Designing a minibinder for an Enterococcus MarR-type protein

The target is an Enterococcus protein with a MarR-type helix-turn-helix domain. Its site is a mostly helical surface of aromatic and aliphatic side chains, interspersed with charged ones.

Target sequence: MSKKERRLADWLALSQLLASVDSCLEEQLKSEAGLALNEFYVLYFLSVEGAKKMRLQQLQEKMPLSQSALSRLIGRMEDKRCGVIKRHICTDDKRGIYISVTDKGLEKVAAAEQVVDKVLREVFEQQPILAGFYKSKG

Starting binder, 66 residues with three helices: MNILEKVSSLVSEFEEIANDPEEREKLFQDFEEIKEAIESKDDKSSSDRLELIIFLKILMRKLASV

Computed backbone of the complex, before any changes:
């Protein structure tokens, strides 16, 4: 098998793996943490940001969503009943919409990260294509 | 061949076919950061698995668009 054929085979296998991982994470996050997968990613990206906020444009660059889909997602998450994020408009820059995570949002993502870690540990142990990710102890 | 060697090969493919030098550089830097985190051996205090999954989702999307 040529190097080009191996790269194509790896690409296809990884694409299938990622689809399977997304499906499993979506199911487990909903049942264990009450979050959709994309809601988890919004909270996660904000939580790892030192200021706990970022421009909406920066968040979109990290998300596999159209601008309109992201805007709708942010609107649902901003709902006062949920209370996990807030939208801010910078007074110096009208295009400077910022999204921040609330304390409730941080609590929710911390719990969700435990669910994600459990799923991914199992995936990395069971999927041959992920072999050798860590120089494992055994 | 481990997963990082497989991913490195795919990153090289993207570098060969991508038209935007800034995209190439950012993707390369993001991958180098993941490799450094893994080599630090701080498995229990990091999100290395999740960061690889996120990187792969971005890489696959970029490769499909070229």
């Amino acid at each position: 098998m040529s190097k080009k054929e191996r790269r194509l085979a790896d690409w296809l296998a990884l694409s299938q793996l990622l689809a399977s991982v997304d499906s499993c994470l979506e199911e487990q996050l909903k049942s264990e943490a009450g979050l959709a997968l994309n809601e988890f990613y919004v909270l996660y990206f904000l939580s790892v940001e030192g200021a706990k906020k970022m421009r909406l444009q920066q968040l979109q660059e990290k998300m596999p969503l159209s601008q309109s889909a992201l805007s709708r997602l942010i609107g649902r998450m901003e709902d006062k009943r949920c209370g996990v994020i807030k939208r801010h408009i910078c007074t110096d820059d009208k295009r400077g919409i910022y999204i921040s995570v609330t304390d409730k949002g941080l609590e929710k993502v911390a719990a969700a990260e435990q669910v994600v870690d459990k799923v991914l540990r199992e995936v990395f142990e069971q999927q041959p294509i992920l072999a050798g990710f860590y120089k494992s102890k055994g | 061949m481990n997963i990082l060697e497989k991913v490195s090969s795919l990153v090289s493919e993207f570098e060969e076919i991508a038209n935007d030098p800034e995209e190439r550089e950012k993707l390369f830097q993001d991958f180098e950061e993941i490799k450094e985190a893994i080599e630090s051996k701080d498995d229990k205090s990091s999100s290395d698995r999740l960061e690889l999954i996120i990187f792969l989702k971005i890489l696959m999307r970029k490769l499909a668009s070229v």

All structures and outcomes here are computed, so experiments might show something different. Each step makes replacements in the best design so far and is judged against it.

Problem: With E16A and L56H, does the binder hold the target more tightly?

Solution: No, predicted binding is far weaker. In the binder, E16 of helix 1 only grazes target R7, while L56 of helix 3 rests against target L14 and L18. The variant cannot be placed reliably. Polar histidine may suit those leucines poorly, though neither replacement is tested alone.

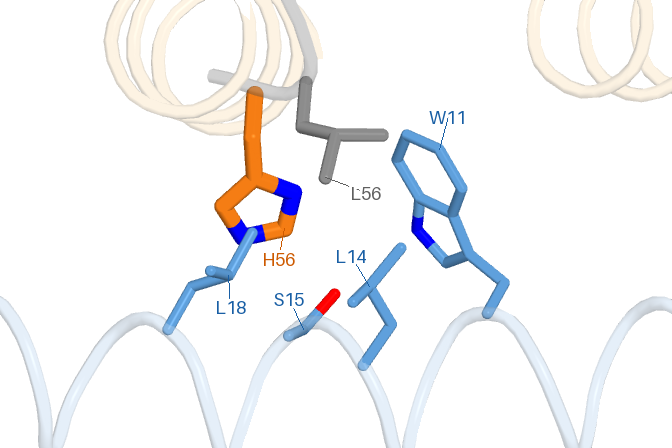
Binder L56H beside target W11, L14, S15 and L18, with the old side chain gray, the new one orange and target residues blue. These views use one predicted model apiece and draw its polar contacts as dashes; the description keeps to bonds found in a majority of the models.

Problem: Do S9A, R49H and L63N weaken or strengthen the grip?

Solution: They weaken the modelled grip. In helix 3, histidine 49 gives up arginine's salt bridge to target D117 and hydrogen-bonds to target Y134. Asparagine 63 still meets target W11, but offers that ring less nonpolar surface. Alanine 9 loses a faint contact with target R7. Either helix 3 change could explain the decline.

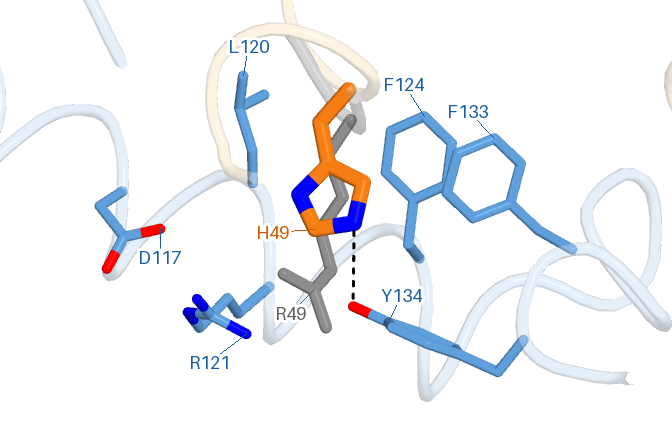
Binder R49H among target D117, R121, F124 and Y134.

Problem: Do L10Q and E51G make this a weaker binder?

Solution: Yes, much weaker in the prediction. Binder L10 originally lies against target R7, and binder E51 hydrogen-bonds to target Y44. No dependable bound arrangement emerges afterward. Glycine removes the hydrogen-bonding side chain and may loosen helix 3, while glutamine makes helix 1 more polar.

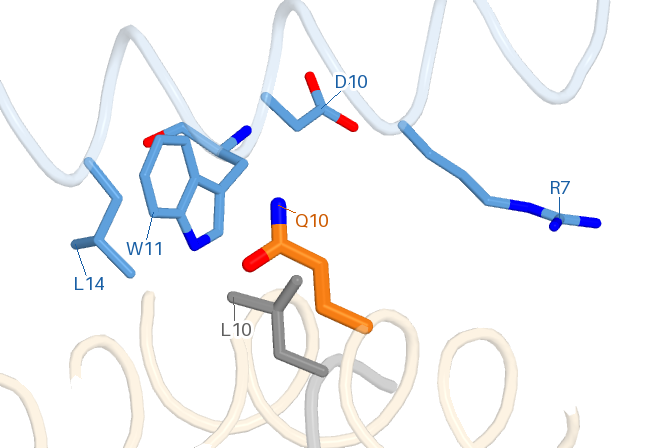
Binder L10Q near target R7, D10, W11 and L14.

Problem: Does the variant with N2S, S9N and E36D bind more tightly?

Solution: No, computed binding is essentially unchanged. Binder position 2 loses its contact with target G132, position 9 merely brushes the target, and position 36 has no lasting contact either way. These positions appear peripheral, and the starting design stays.

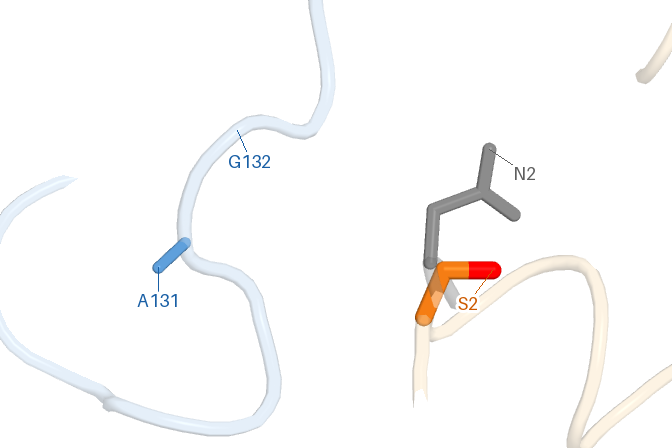
Binder N2S near target A131 and G132.

Problem: Is the grip weakened or strengthened by K6I, S46G and R49M?

Solution: It is predicted to strengthen, and all three carry forward. Isoleucine 6 trades a salt bridge with target D10 for packing against target L14. Methionine 49 loses the bridge to target D117 but stays against target L120 and F124, and removes a positive charge beside target R121. That arginine now pairs with binder D43, while the backbone of binder G46 hydrogen-bonds to target D117. Better packing and less repulsion plausibly help, though the credit cannot be divided.

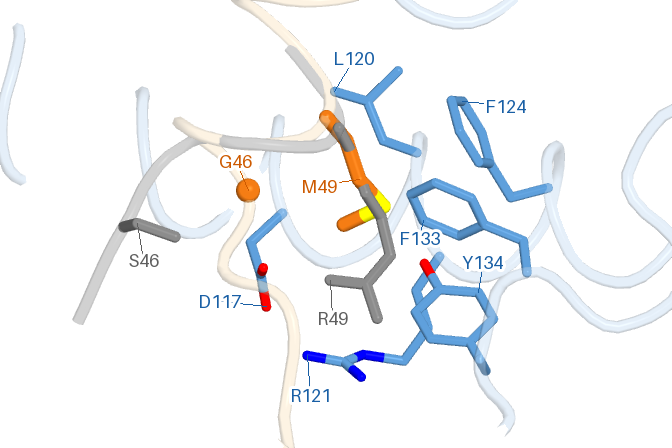
Binder R49M and S46G beside target D117, L120, R121 and F124.

Problem: Does S45T make the binder weaker?

Solution: No, expected binding is about the same. Serine and threonine at this loop position both just skim target D117, so the added methyl group seems to find little use. Serine stays.

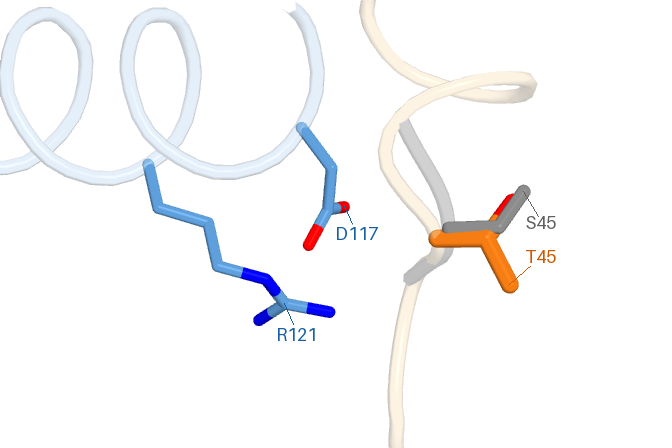
Binder S45T near target D117 and R121.

Problem: Does the L63Y variant bind more tightly?

Solution: No, modelled binding is weaker. Tyrosine contacts target W11 as leucine does, but binder A64 loses touch with that ring, and binder L10 with target R7. Although binder R61 gains a hydrogen bond to the backbone of target M63, the bulkier side chain may disturb the fit.

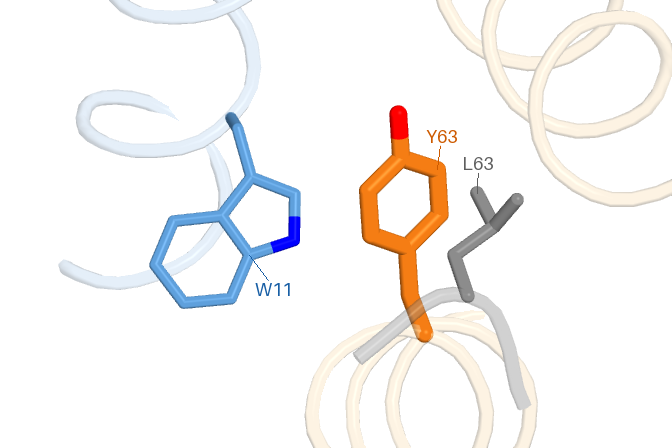
Binder L63Y beside target W11.

Problem: Do I38L and K44V loosen or tighten the hold?

Solution: They tighten the predicted hold, and both are kept. Binder position 38, in helix 2, and position 44, in the following loop, touch target F133 before and after, although 44 loses target Y134. A more nonpolar setting for the phenylalanine may help, but the replacements are not separated.

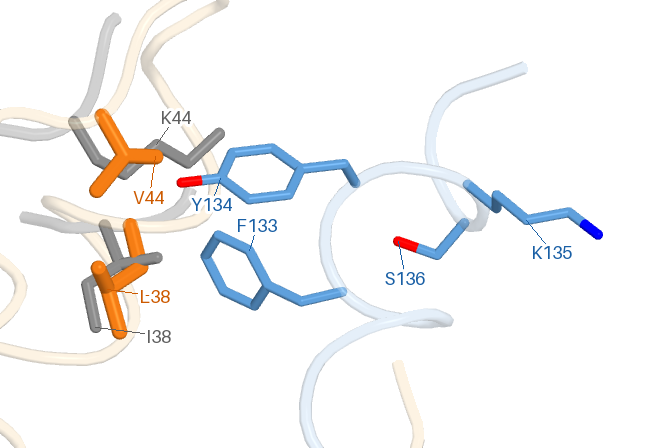
Binder K44V and I38L near target F133 and Y134.

Problem: Do V44T and M49A give a weaker binder?

Solution: Yes, by prediction. Threonine 44 lets go of target F133. Alanine 49 reaches that ring and retains target L120 and F124, but loses target R121 and Y134, and binder D43 loses its bridge to R121. Reduced nonpolar surface at both positions is a likely cause.

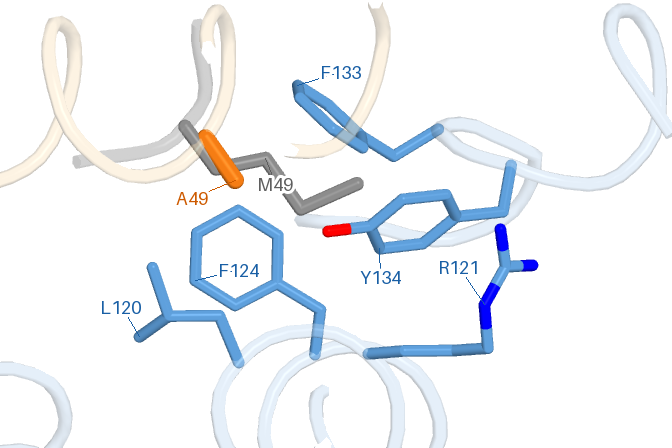
Binder M49A among target L120, R121, F124, F133 and Y134.

Problem: Is binding tighter with I3K, L56Y and K57W?

Solution: No, it is computed to be far weaker, with no trustworthy placement. Lysine brings charge where binder I3 nestles among target L14, L130 and F133. Tyrosine 56 may crowd target L14 and L18, and tryptophan cannot reproduce binder K57's salt bridge to target D22. Any of these could contribute.

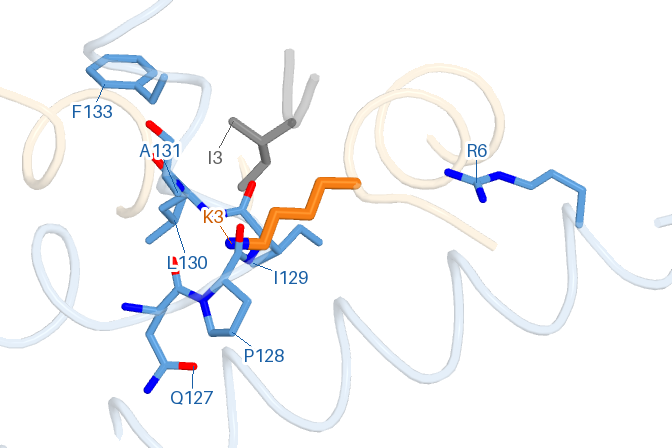
Binder I3K, with the variant overlaid on the earlier design's pose, near target I129, L130 and F133.

Problem: Does M60K weaken or strengthen the grip?

Solution: It greatly weakens the predicted grip. Binder M60, in helix 3, covers target W11, L14 and S15. Lysine exchanges target L14 for L18, and binder I3 and I6 lose L14 too. This single replacement suggests that the hydrophobic patch accommodates charge poorly.

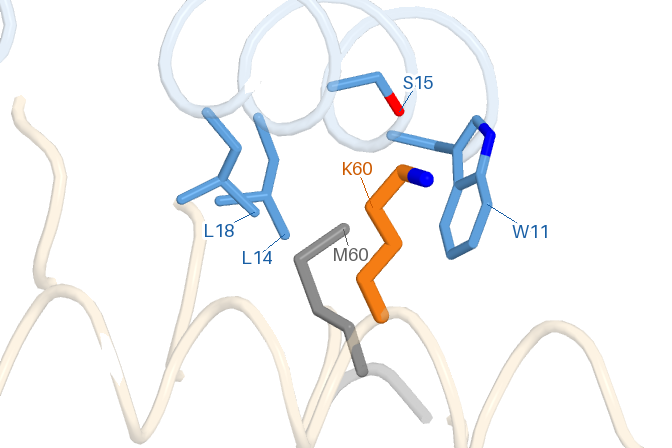
Binder M60K beside target W11, L14, S15 and L18.

Problem: Do V44I, L56A and K57R make the binder weaker?

Solution: No, modelled binding is about level, and they are not adopted. Isoleucine 44 keeps target F133, and alanine 56 still reaches target L14 and L18. Arginine 57 preserves the bridge to target D22 and adds a hydrogen bond to target Y41. Each position keeps its chemical character, though gains could be masking losses.

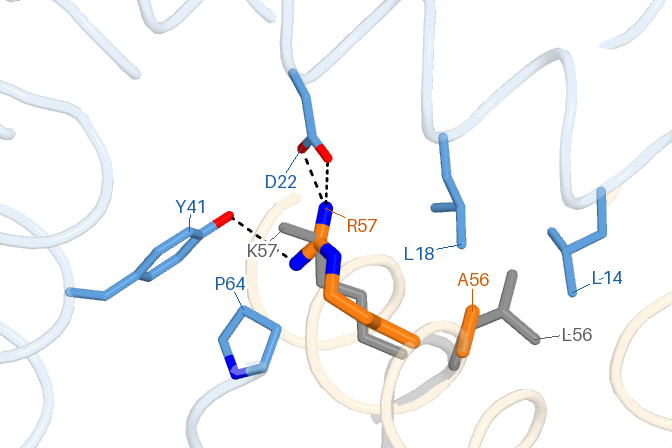
Binder K57R and L56A near target L14, L18, D22 and Y41.

Problem: Does the M60R variant bind more tightly?

Solution: No, expected binding is far weaker. Arginine touches target W11 and L18 but gives up methionine's contacts with L14 and S15. Binder I3 and I6 again part from target L14, reinforcing the inference that positive charge is unwelcome here.

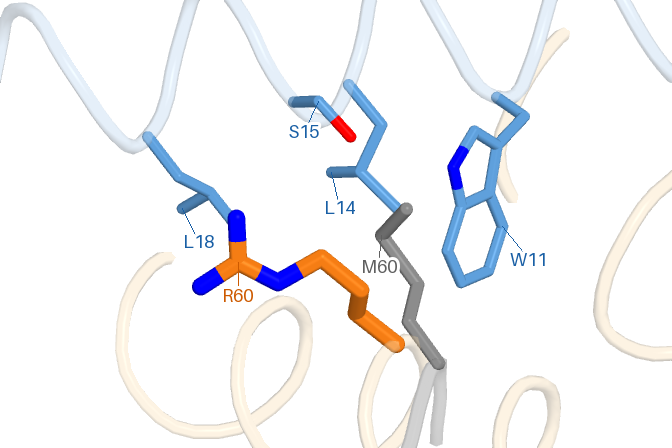
Binder M60R beside target W11, L14, S15 and L18.

Problem: Does M1S loosen or tighten the hold?

Solution: It tightens the computed hold and is kept. The binder's first residue grazes target F133 as methionine and makes no lasting contact as serine. The contacts do not explain the gain.

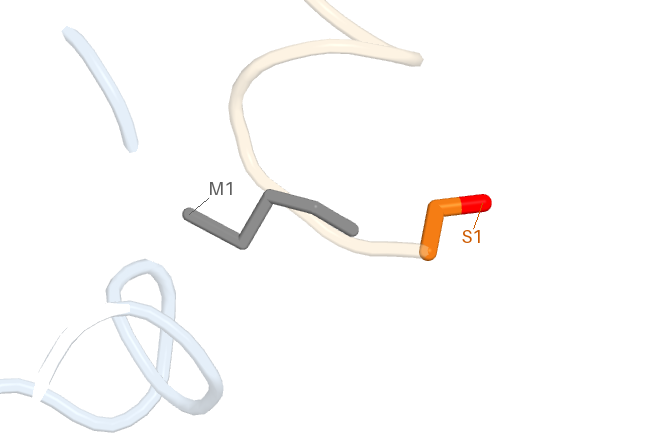
Binder M1S, with the old binder overlaid on the new pose and no target residue near enough to draw.

Problem: Do S47R and I58K make this a weaker binder?

Solution: Yes, predicted binding falls. In helix 3, serine 47 only brushes target Y44, whereas arginine forms a salt bridge with target E113. Binder position 58 has no stable target contact in either form. These contacts leave the decline unexplained.

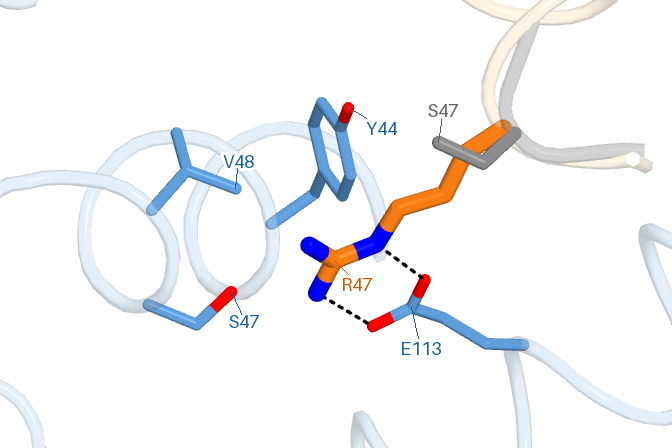
Binder S47R near target Y44, V48 and E113.

Problem: With S9N, K41G and S47R, is binding tighter?

Solution: No, it is modelled as weaker. Binder R47 again pairs with target E113, while binder positions 9 and 41 remain without lasting contacts. Arginine 47 is the shared suspect in these two steps, but is never tested alone.

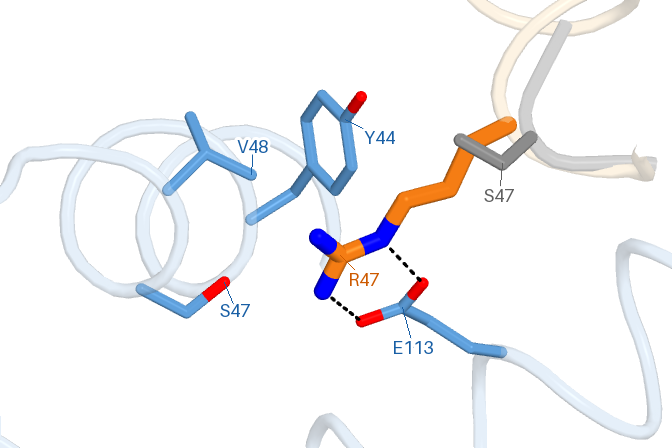
Binder S47R with target Y44, V48 and E113.

The best design overall carries M1S, K6I, I38L, K44V, S46G and R49M, and is predicted to bind far better than the start.

Final sequence: SNILEIVSSLVSEFEEIANDPEEREKLFQDFEEIKEALESKDDVSGSDMLELIIFLKILMRKLASV

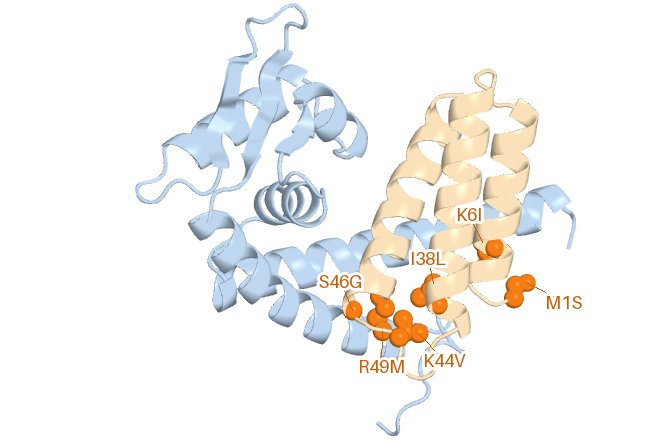
The final complex, with the target pale blue, the binder pale orange and side chains that differ from the start as orange spheres.

The predictions favor a nonpolar face on binder helix 3: M49, L50, L52 and I53 around target L120 and F124, I54 against target Y41, Y44 and F45, and L56, M60 and L63 along target W11, L14 and L18. Aliphatic binder residues at 3, 6 and 38 extend that surface across target L14 and F133. Polar partners border it, with binder E13, D43 and K57 pairing with target R7, R121 and D22, respectively, and binder E51 and the G46 backbone hydrogen-bonding to target Y44 and D117.

The predictions argue most clearly against positive charge at binder position 60, and also against tyrosine at 63. Combined replacements suggest more tentatively that 49 needs a long nonpolar side chain, that 44 and 56 should stay aliphatic, and that arginine at 47 is best avoided despite its salt bridge.